Editing a nanobody against prepilin peptidase-dependent protein A

Target, prepilin peptidase-dependent protein A from Gammaproteobacteria: MQSFFAYLAGKAIFRRRARANRRGILDAMNREHGYTLMETLVTLTLMMILSVGGLYGWQRWQQQQRLWQTAVQVRDFLLFLRDDANAYNRDRVLRVGQDEVGWCLSAEGEGPDCASGTSFTLRPRWPGITLAGVTPGLGFYGLRSTAWAGNLRLQSAAGSWSIVISHWGRIRLCRSDSAGGCQ

Starting nanobody, numbered sequentially along the chain: EVQLQASGGGFVQPGGSLRLSCAASGSTSNTFNIGWFRQAPGKEREFVSAINTFNGGISYYADSVKGRFTISRDNSKNTVYLQMNSLRAEDTATYYCAPQTDGSWPWDYDYWGQGTQVTVSS

Predicted starting complex, target first:
């Protein structure tokens, strides 16, 4: 706290001790607890500036976390599909669906059913995250534990993430703001 | 880096057939999928078909062409073919072939070969 707070004594106390303040006595400065209108306005202005900056920073952080958590959600869904395909020696081909709520990913049946609610359907938790691209035919083939190599790209106001699938089923998260993709 | 060259386009009457070729050259070690895309004038580029070059050539088709188009690969020539049967006027477009690798983005046409024009008209 700045030393200029020491001169903010109450009016009644300040009036009785005004002569002491002019002599530079530390007691008079310590007893000035009132605020002038100018001091109050400066304090409120600084508090508002800091609050706006803090809220802005927190909102940006939250949007980044939502995007990242959605990328992790998609990765974990793909890991689940890979493990299912390998465990039961069957194919799980990813399909993209769209309904009134938003996009979904589905690996059951011949077509996407965003309303199914099964563990083979994924919906994002938050709005504002778009599925910018999915490799057509992306999926997992259990007989030889292989995958259709490709990627999915998630976008929002906070940036982009890519989920990259290799031919042998390795799944990686990559920031799409890097030139040339994943390391 | 792989280079893909699309060819075999031309004029054909409705109900006719045409076979497109996508020849690969250069390093193909990181290319696992090869796909066909098309773009009609004034429309967005759309997916047509793709073939996985691992494990015997698993194929995938867009709903608009399923049953009419057949994708295949000749491994000895390192070439992918798109056999287009029962062609319609709506199939008129520039057709592109593009590689798919672990790091490539399928919508970045900097990784695609030159297109070939297919025109279906009477």

All the structures and outcomes described here were computed, and none was measured.

1. The first mutant combined G57E+S104G+W105Q. In the starting nanobody, Gly57 in CDR2 had no stable contact with the target. In CDR3, Ser104 grazed the target's Asn151, and Trp105 grazed Asn151 and Ser162. The predicted effect was positive, and this mutant became the reference, the design to be edited next. Gly104 made a backbone hydrogen bond to Asn151, while Glu57 lightly touched the target's Arg144 and Gln105 brushed Asn151 and Arg153. The binder's Asn55 traded its hydrogen bond to target Thr146 for one to the Arg144 backbone, now packing against Thr146 instead, and the binder's Asn33 lost its bond to the backbone of target Ala149. Glycine's flexibility may have let CDR3 reach Asn151, and glutamate's charge plausibly suited a spot near arginine, but no single edit could be credited.

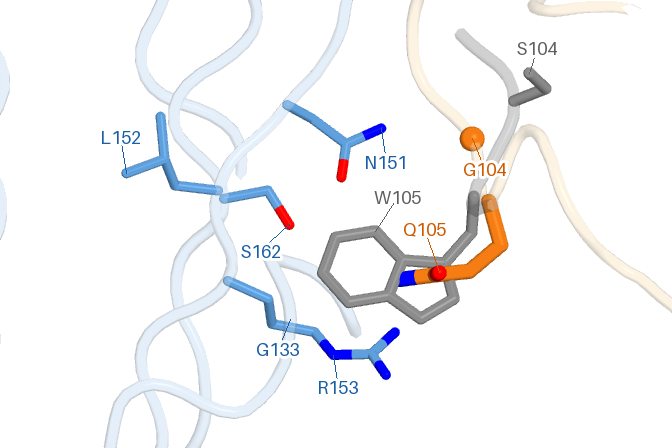
W105Q and S104G near target Asn151, Arg153 and Ser162, with old side chains in gray, new ones in orange and target residues in blue. Throughout, dashed lines are the polar contacts of just the one model drawn; the text counts only contacts that most of the models share.

2. Q105F put an aromatic ring in place of the CDR3 glutamine that brushed the target's Asn151 and Arg153. The mutant scored about level with the reference, which was retained. Phe105 made only glancing contact with target Thr135 and Asn151. Neither the polar side chain nor the hydrophobic one engaged much of the surface, which probably explained why the choice mattered so little.

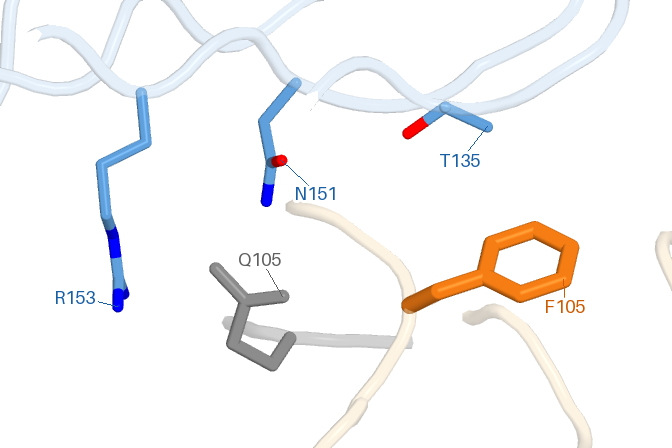
Q105F beside the target's Thr135, Asn151 and Arg153.

3. I58V shortened a CDR2 side chain that lay against the target's Tyr141, Arg144 and Trp148. By the model, this mutant was far less likely to bind, and it was set aside. Val58 still met both aromatic residues but no longer packed against Arg144, and the binder's Asn55 moved its hydrogen bond from the backbone of Arg144 to that of target Ala147. Valine is only one carbon smaller than isoleucine, but in this design that carbon may have helped hold CDR2 against Arg144.

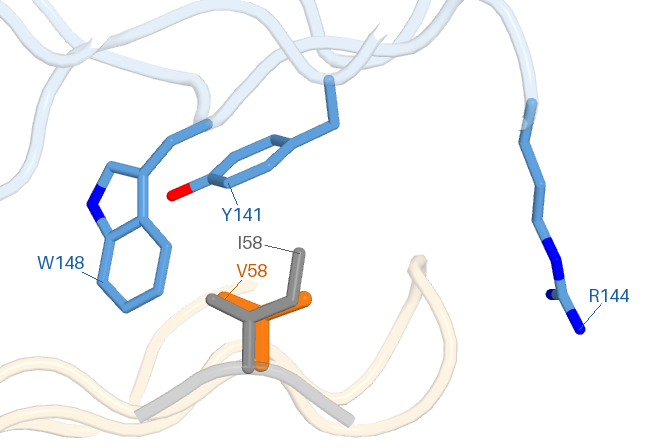
I58V with target residues Tyr141, Arg144 and Trp148.

4. N52T changed a CDR2 asparagine that rested on the target's Trp148. The predicted effect was strongly negative, so the reference stood. The mutant could not be placed on the target with confidence, leaving no new contacts to interpret. Asparagine's flat amide can lie against an aromatic ring, whereas threonine branches close to the backbone. A poorer fit to Trp148 or a distorted loop was therefore a possible cause, though neither could be confirmed.

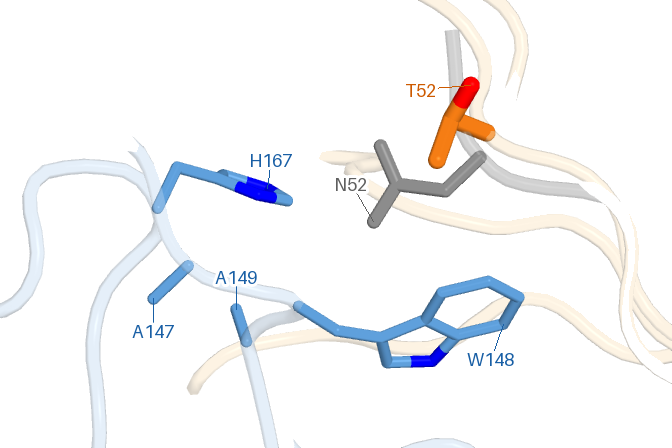
N52T, overlaid on the reference's pose, near target Ala147, Trp148, Ala149 and His167.

5. N33G+N52K+F54D altered CDR1 and CDR2 together. The binder's Asn33 and Asn52 both packed against target Trp148, and its Phe54 covered target Thr146, His167 and Trp168. This mutant underperformed badly in silico and was dropped. Its position on the target was too uncertain to read contacts from. The edits removed one side chain and brought charges to a largely aromatic surface, where shedding water would be costly. Any of them could have been responsible.

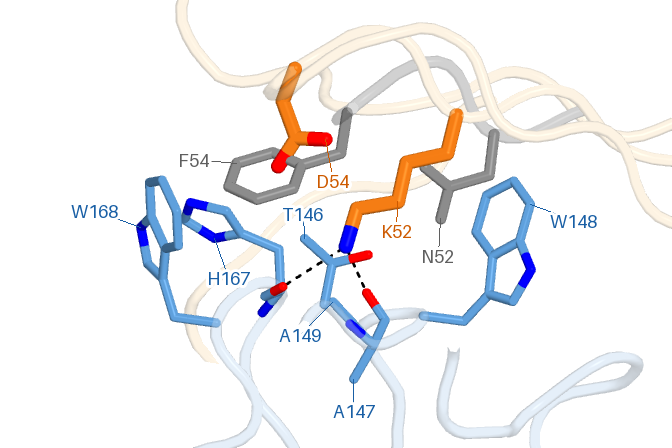
N52K and F54D near the target's Thr146, Trp148, His167 and Trp168.

6. I51D introduced an acid at a CDR2 position where isoleucine only skimmed the target's Trp148. The edit was expected to reduce affinity sharply and was not kept. Asp51 skimmed Trp148 just as before, but contacts changed elsewhere. The binder's Phe32 left target His167, and its Asn55 gave up the bond to the Arg144 backbone and the packing on Thr146, hydrogen-bonding to Thr146 instead. Isoleucine at this position usually points into a nanobody's core, so a charge there may have unsettled the loops it supported. A residue can matter even when it makes little contact with the target.

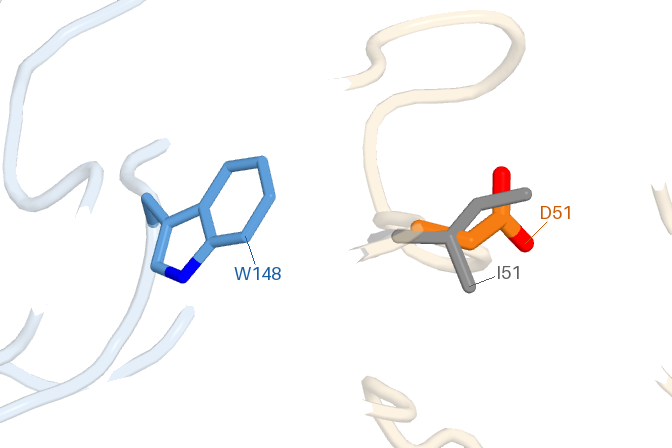
I51D next to the target's Trp148.

7. P106T replaced a CDR3 proline that had no lasting contact with the target. The predicted effect was neutral, and the reference stayed as it was. Thr106 found no steady partner either. Proline restricts the backbone more than threonine does, but the loop apparently did not depend on that restriction.

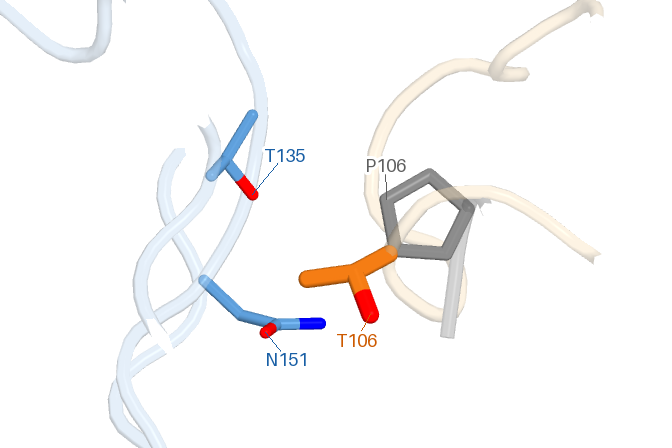
P106T, shown with target Thr135 and Asn151.

8. N33Q lengthened by one carbon the CDR1 side chain that packed against the target's Trp148. The mutant outperformed the reference in silico and took its place. Gln33 kept the Trp148 contact, added packing against target His167 and made a hydrogen bond to the backbone of target Ala149, restoring a link lost in the first mutant. The likely advantage was reach: the same amide group on a longer stem could meet the backbone while the side chain touched both rings. Because the edit was made alone, the gain could be assigned to it.

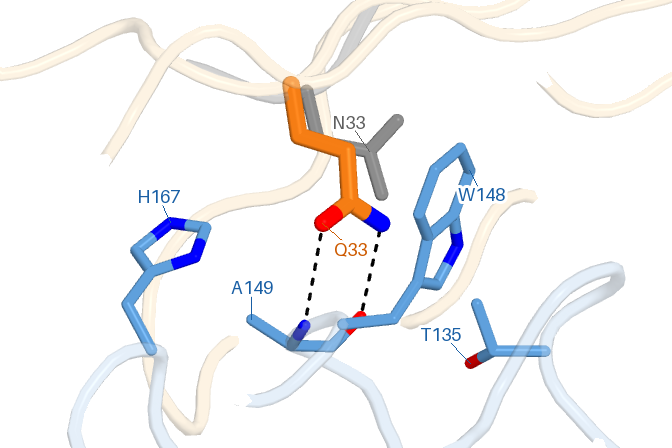
N33Q among the target's Trp148, Ala149 and His167.

9. Q33T+F54L+S59T came next. Gln33 in CDR1 packed against the target's Trp148 and His167 and bonded to the Ala149 backbone. In CDR2, Phe54 lay on target Thr146, His167 and Trp168, and Ser59 just reached Trp148. The mutant scored far below the reference and was discarded. Thr33 stayed on Trp148 and hydrogen-bonded to His167, but lost the His167 packing and the Ala149 bond. Leu54 kept the same partners as phenylalanine, Thr59 had no stable contact, and the binder's Asn55 lost its bond to the Arg144 backbone. The shorter reach at 33 or the missing aromatic ring at 54 might have been costly, but the combination could not separate them.

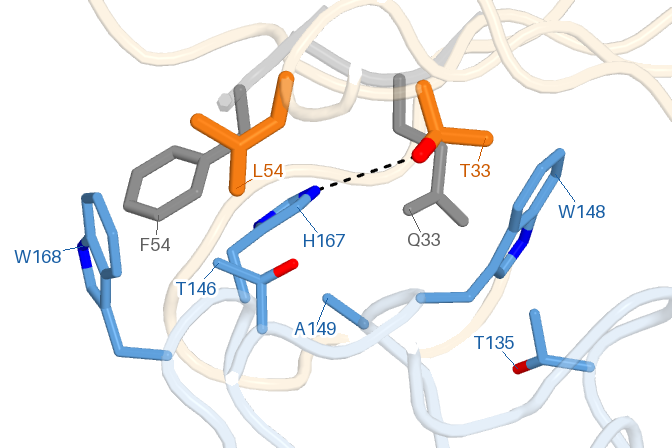
F54L and Q33T with target residues Thr146, Trp148, Ala149, His167 and Trp168.

10. S59T was then made alone, adding a methyl group to the CDR2 serine at the edge of target Trp148. By the model, the mutant was about as likely to bind as the reference, which remained in place. Thr59 touched Trp148 as lightly as serine had. This suggested that the previous mutant's loss came from the edits at 33, 54 or both, although an effect peculiar to the combination remained possible.

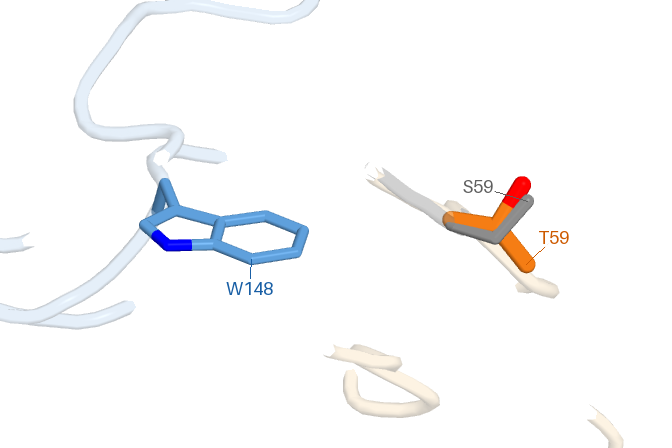
S59T beside the target's Trp148.

11. I58V was tried again, now on the reference carrying Gln33, in which Ile58 packed against the target's Tyr141 and Trp148 but not Arg144. The edit was expected to leave affinity essentially unchanged and was not adopted. Val58 held both aromatic contacts. The binder's Asn55 gained a backbone hydrogen bond to target Thr146 and its Gln100 packed against target Ala149, while its Phe54 came off Thr146. Unlike in the third mutant, there was no packing between residue 58 and Arg144 to lose, which may explain the milder result. The cost of an edit depended on the design that received it.

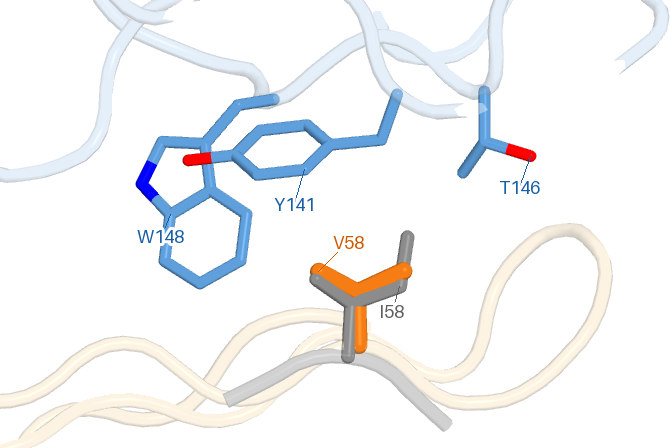
I58V near target Tyr141, Thr146 and Trp148.

12. F32Y added a hydroxyl to the CDR1 ring that sat against the target's His167. In silico, the mutant performed on a par with the reference, so Phe32 stayed. Tyr32 packed against His167 in the same way and gained no hydrogen bond to the target. The ring shared by both residues seemed to supply the useful contact.

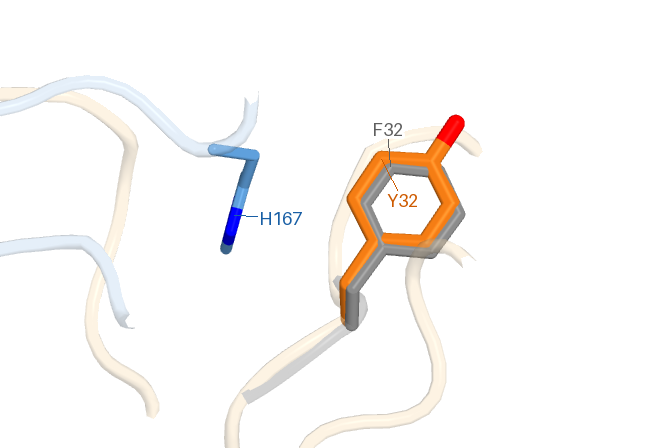
F32Y against the target's His167.

13. Q33W+I51K+D102E touched each of the CDRs. The binder's Gln33 contacted target Trp148, His167 and the Ala149 backbone, and its Ile51 grazed Trp148. Asp102 in CDR3 packed against target Ser166 and His167 and hydrogen-bonded to the His167 backbone. The mutant was much less likely to bind, by the model, and the reference was kept. No reliable arrangement of the complex emerged. Tryptophan may have been too bulky at 33, lysine may have disturbed the core as aspartate seemed to at 51, or glutamate may have overshot at 102. These explanations could not be told apart.

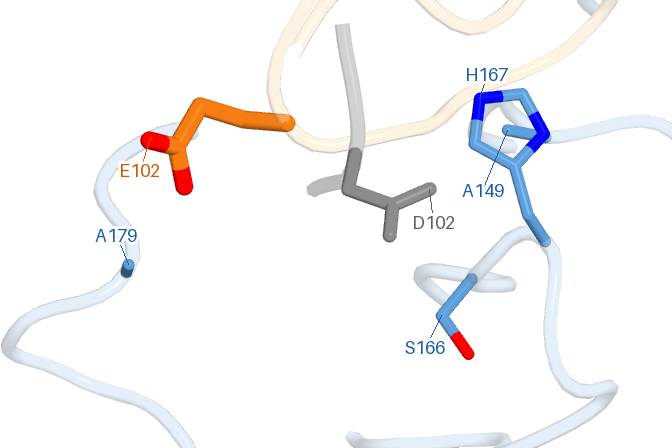
D102E, overlaid on the reference's pose, near target Ala149, Ser166, His167 and Ala179.

14. G103R placed a long, positively charged side chain in CDR3, where glycine had made faint contact with the target's Val164. The edit was expected to enhance affinity, and the mutant became the reference. Arg103 itself only brushed target Asn151 and Ala179. However, the neighboring Asp102 now packed against Val164 and formed a salt bridge with target Arg172, and the binder's Trp107 gained packing on target Val134, while its Phe54 lost contact with Thr146. The benefit was probably indirect: replacing flexible glycine may have settled CDR3 into a shape that presented its other residues better.

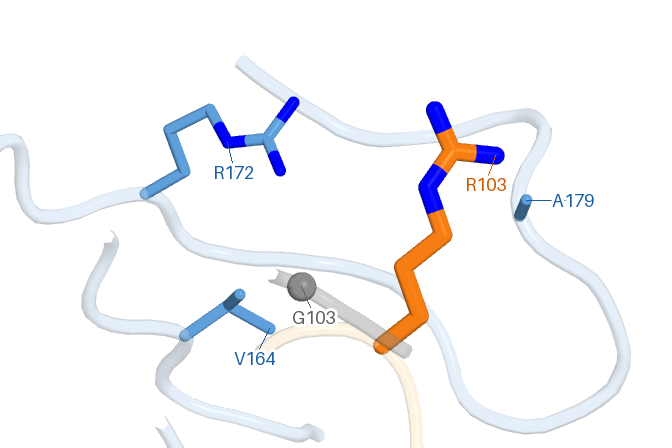
G103R with the target's Val164, Arg172 and Ala179.

15. R103M exchanged that arginine, in light contact with target Asn151 and Ala179, for uncharged methionine. The mutant scored much the same as the reference, and Arg103 was retained. Met103 packed against target Val164, and the binder's Phe54 regained its contact with Thr146, without a net predicted gain. The positive charge thus appeared dispensable, consistent with the idea that having a side chain at 103 helped shape the loop.

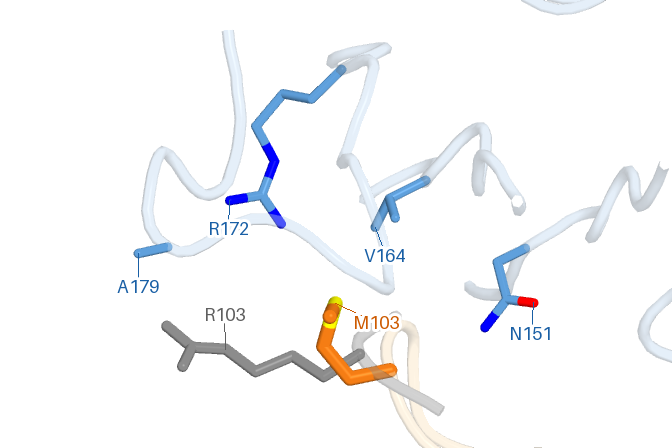
R103M near target Asn151, Val164, Arg172 and Ala179.

The best design overall carried N33Q+G57E+G103R+S104G+W105Q. It scored far above the starting nanobody, and its interface was predicted with confidence.

Final nanobody: EVQLQASGGGFVQPGGSLRLSCAASGSTSNTFQIGWFRQAPGKEREFVSAINTFNGEISYYADSVKGRFTISRDNSKNTVYLQMNSLRAEDTATYYCAPQTDRGQPWDYDYWGQGTQVTVSS

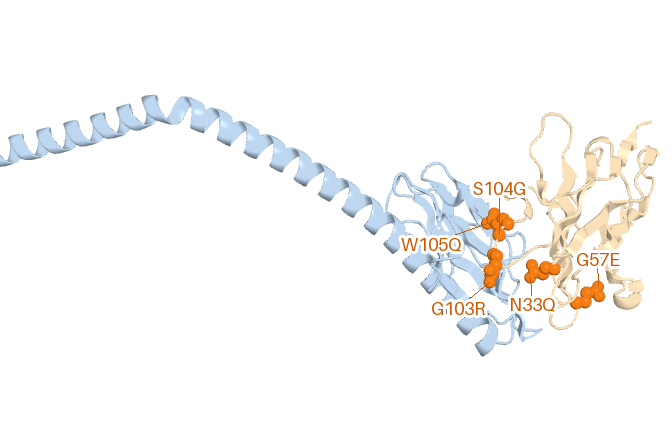
The final complex, with the target in pale blue, the binder in pale orange and the side chains that differ from the start as orange spheres.

The predictions favored a binder that closely surrounded the target's Trp148, using Gln33, Ala50, Asn52, Ile58, Tyr60 and a hydrogen bond from Gln100. Glutamine was preferred to asparagine at 33, where it also reached target His167 and the Ala149 backbone. Asparagine was the safe choice at 52, and isoleucine at 58, where valine was tolerated in only one setting. Aromatic rings suited the target's His167 and Trp168: phenylalanine or tyrosine served at 32, and phenylalanine was retained at 54, though never tested by a lone edit. The binder's Asn55 and the backbone of Glu57 hydrogen-bonded to target Arg144, and losing the Asn55 bond accompanied several large predicted drops.

In CDR3, the predictions favored arginine or methionine at 103, and the best design paired Asp102 with target Arg172 and laid Trp107 along the target from Gly133 to Pro136. The framework's Phe47 and Tyr60 also packed against Pro136. Binder positions 59, 105 and 106 tolerated the alternatives tried, while the like charges of binder Lys66 and target Arg95 remained a possible, untested weakness. The changes to avoid, by the model, were a charge at 51, threonine at 52, and simultaneous replacement of the side chains facing the target's Trp148, His167 and Trp168.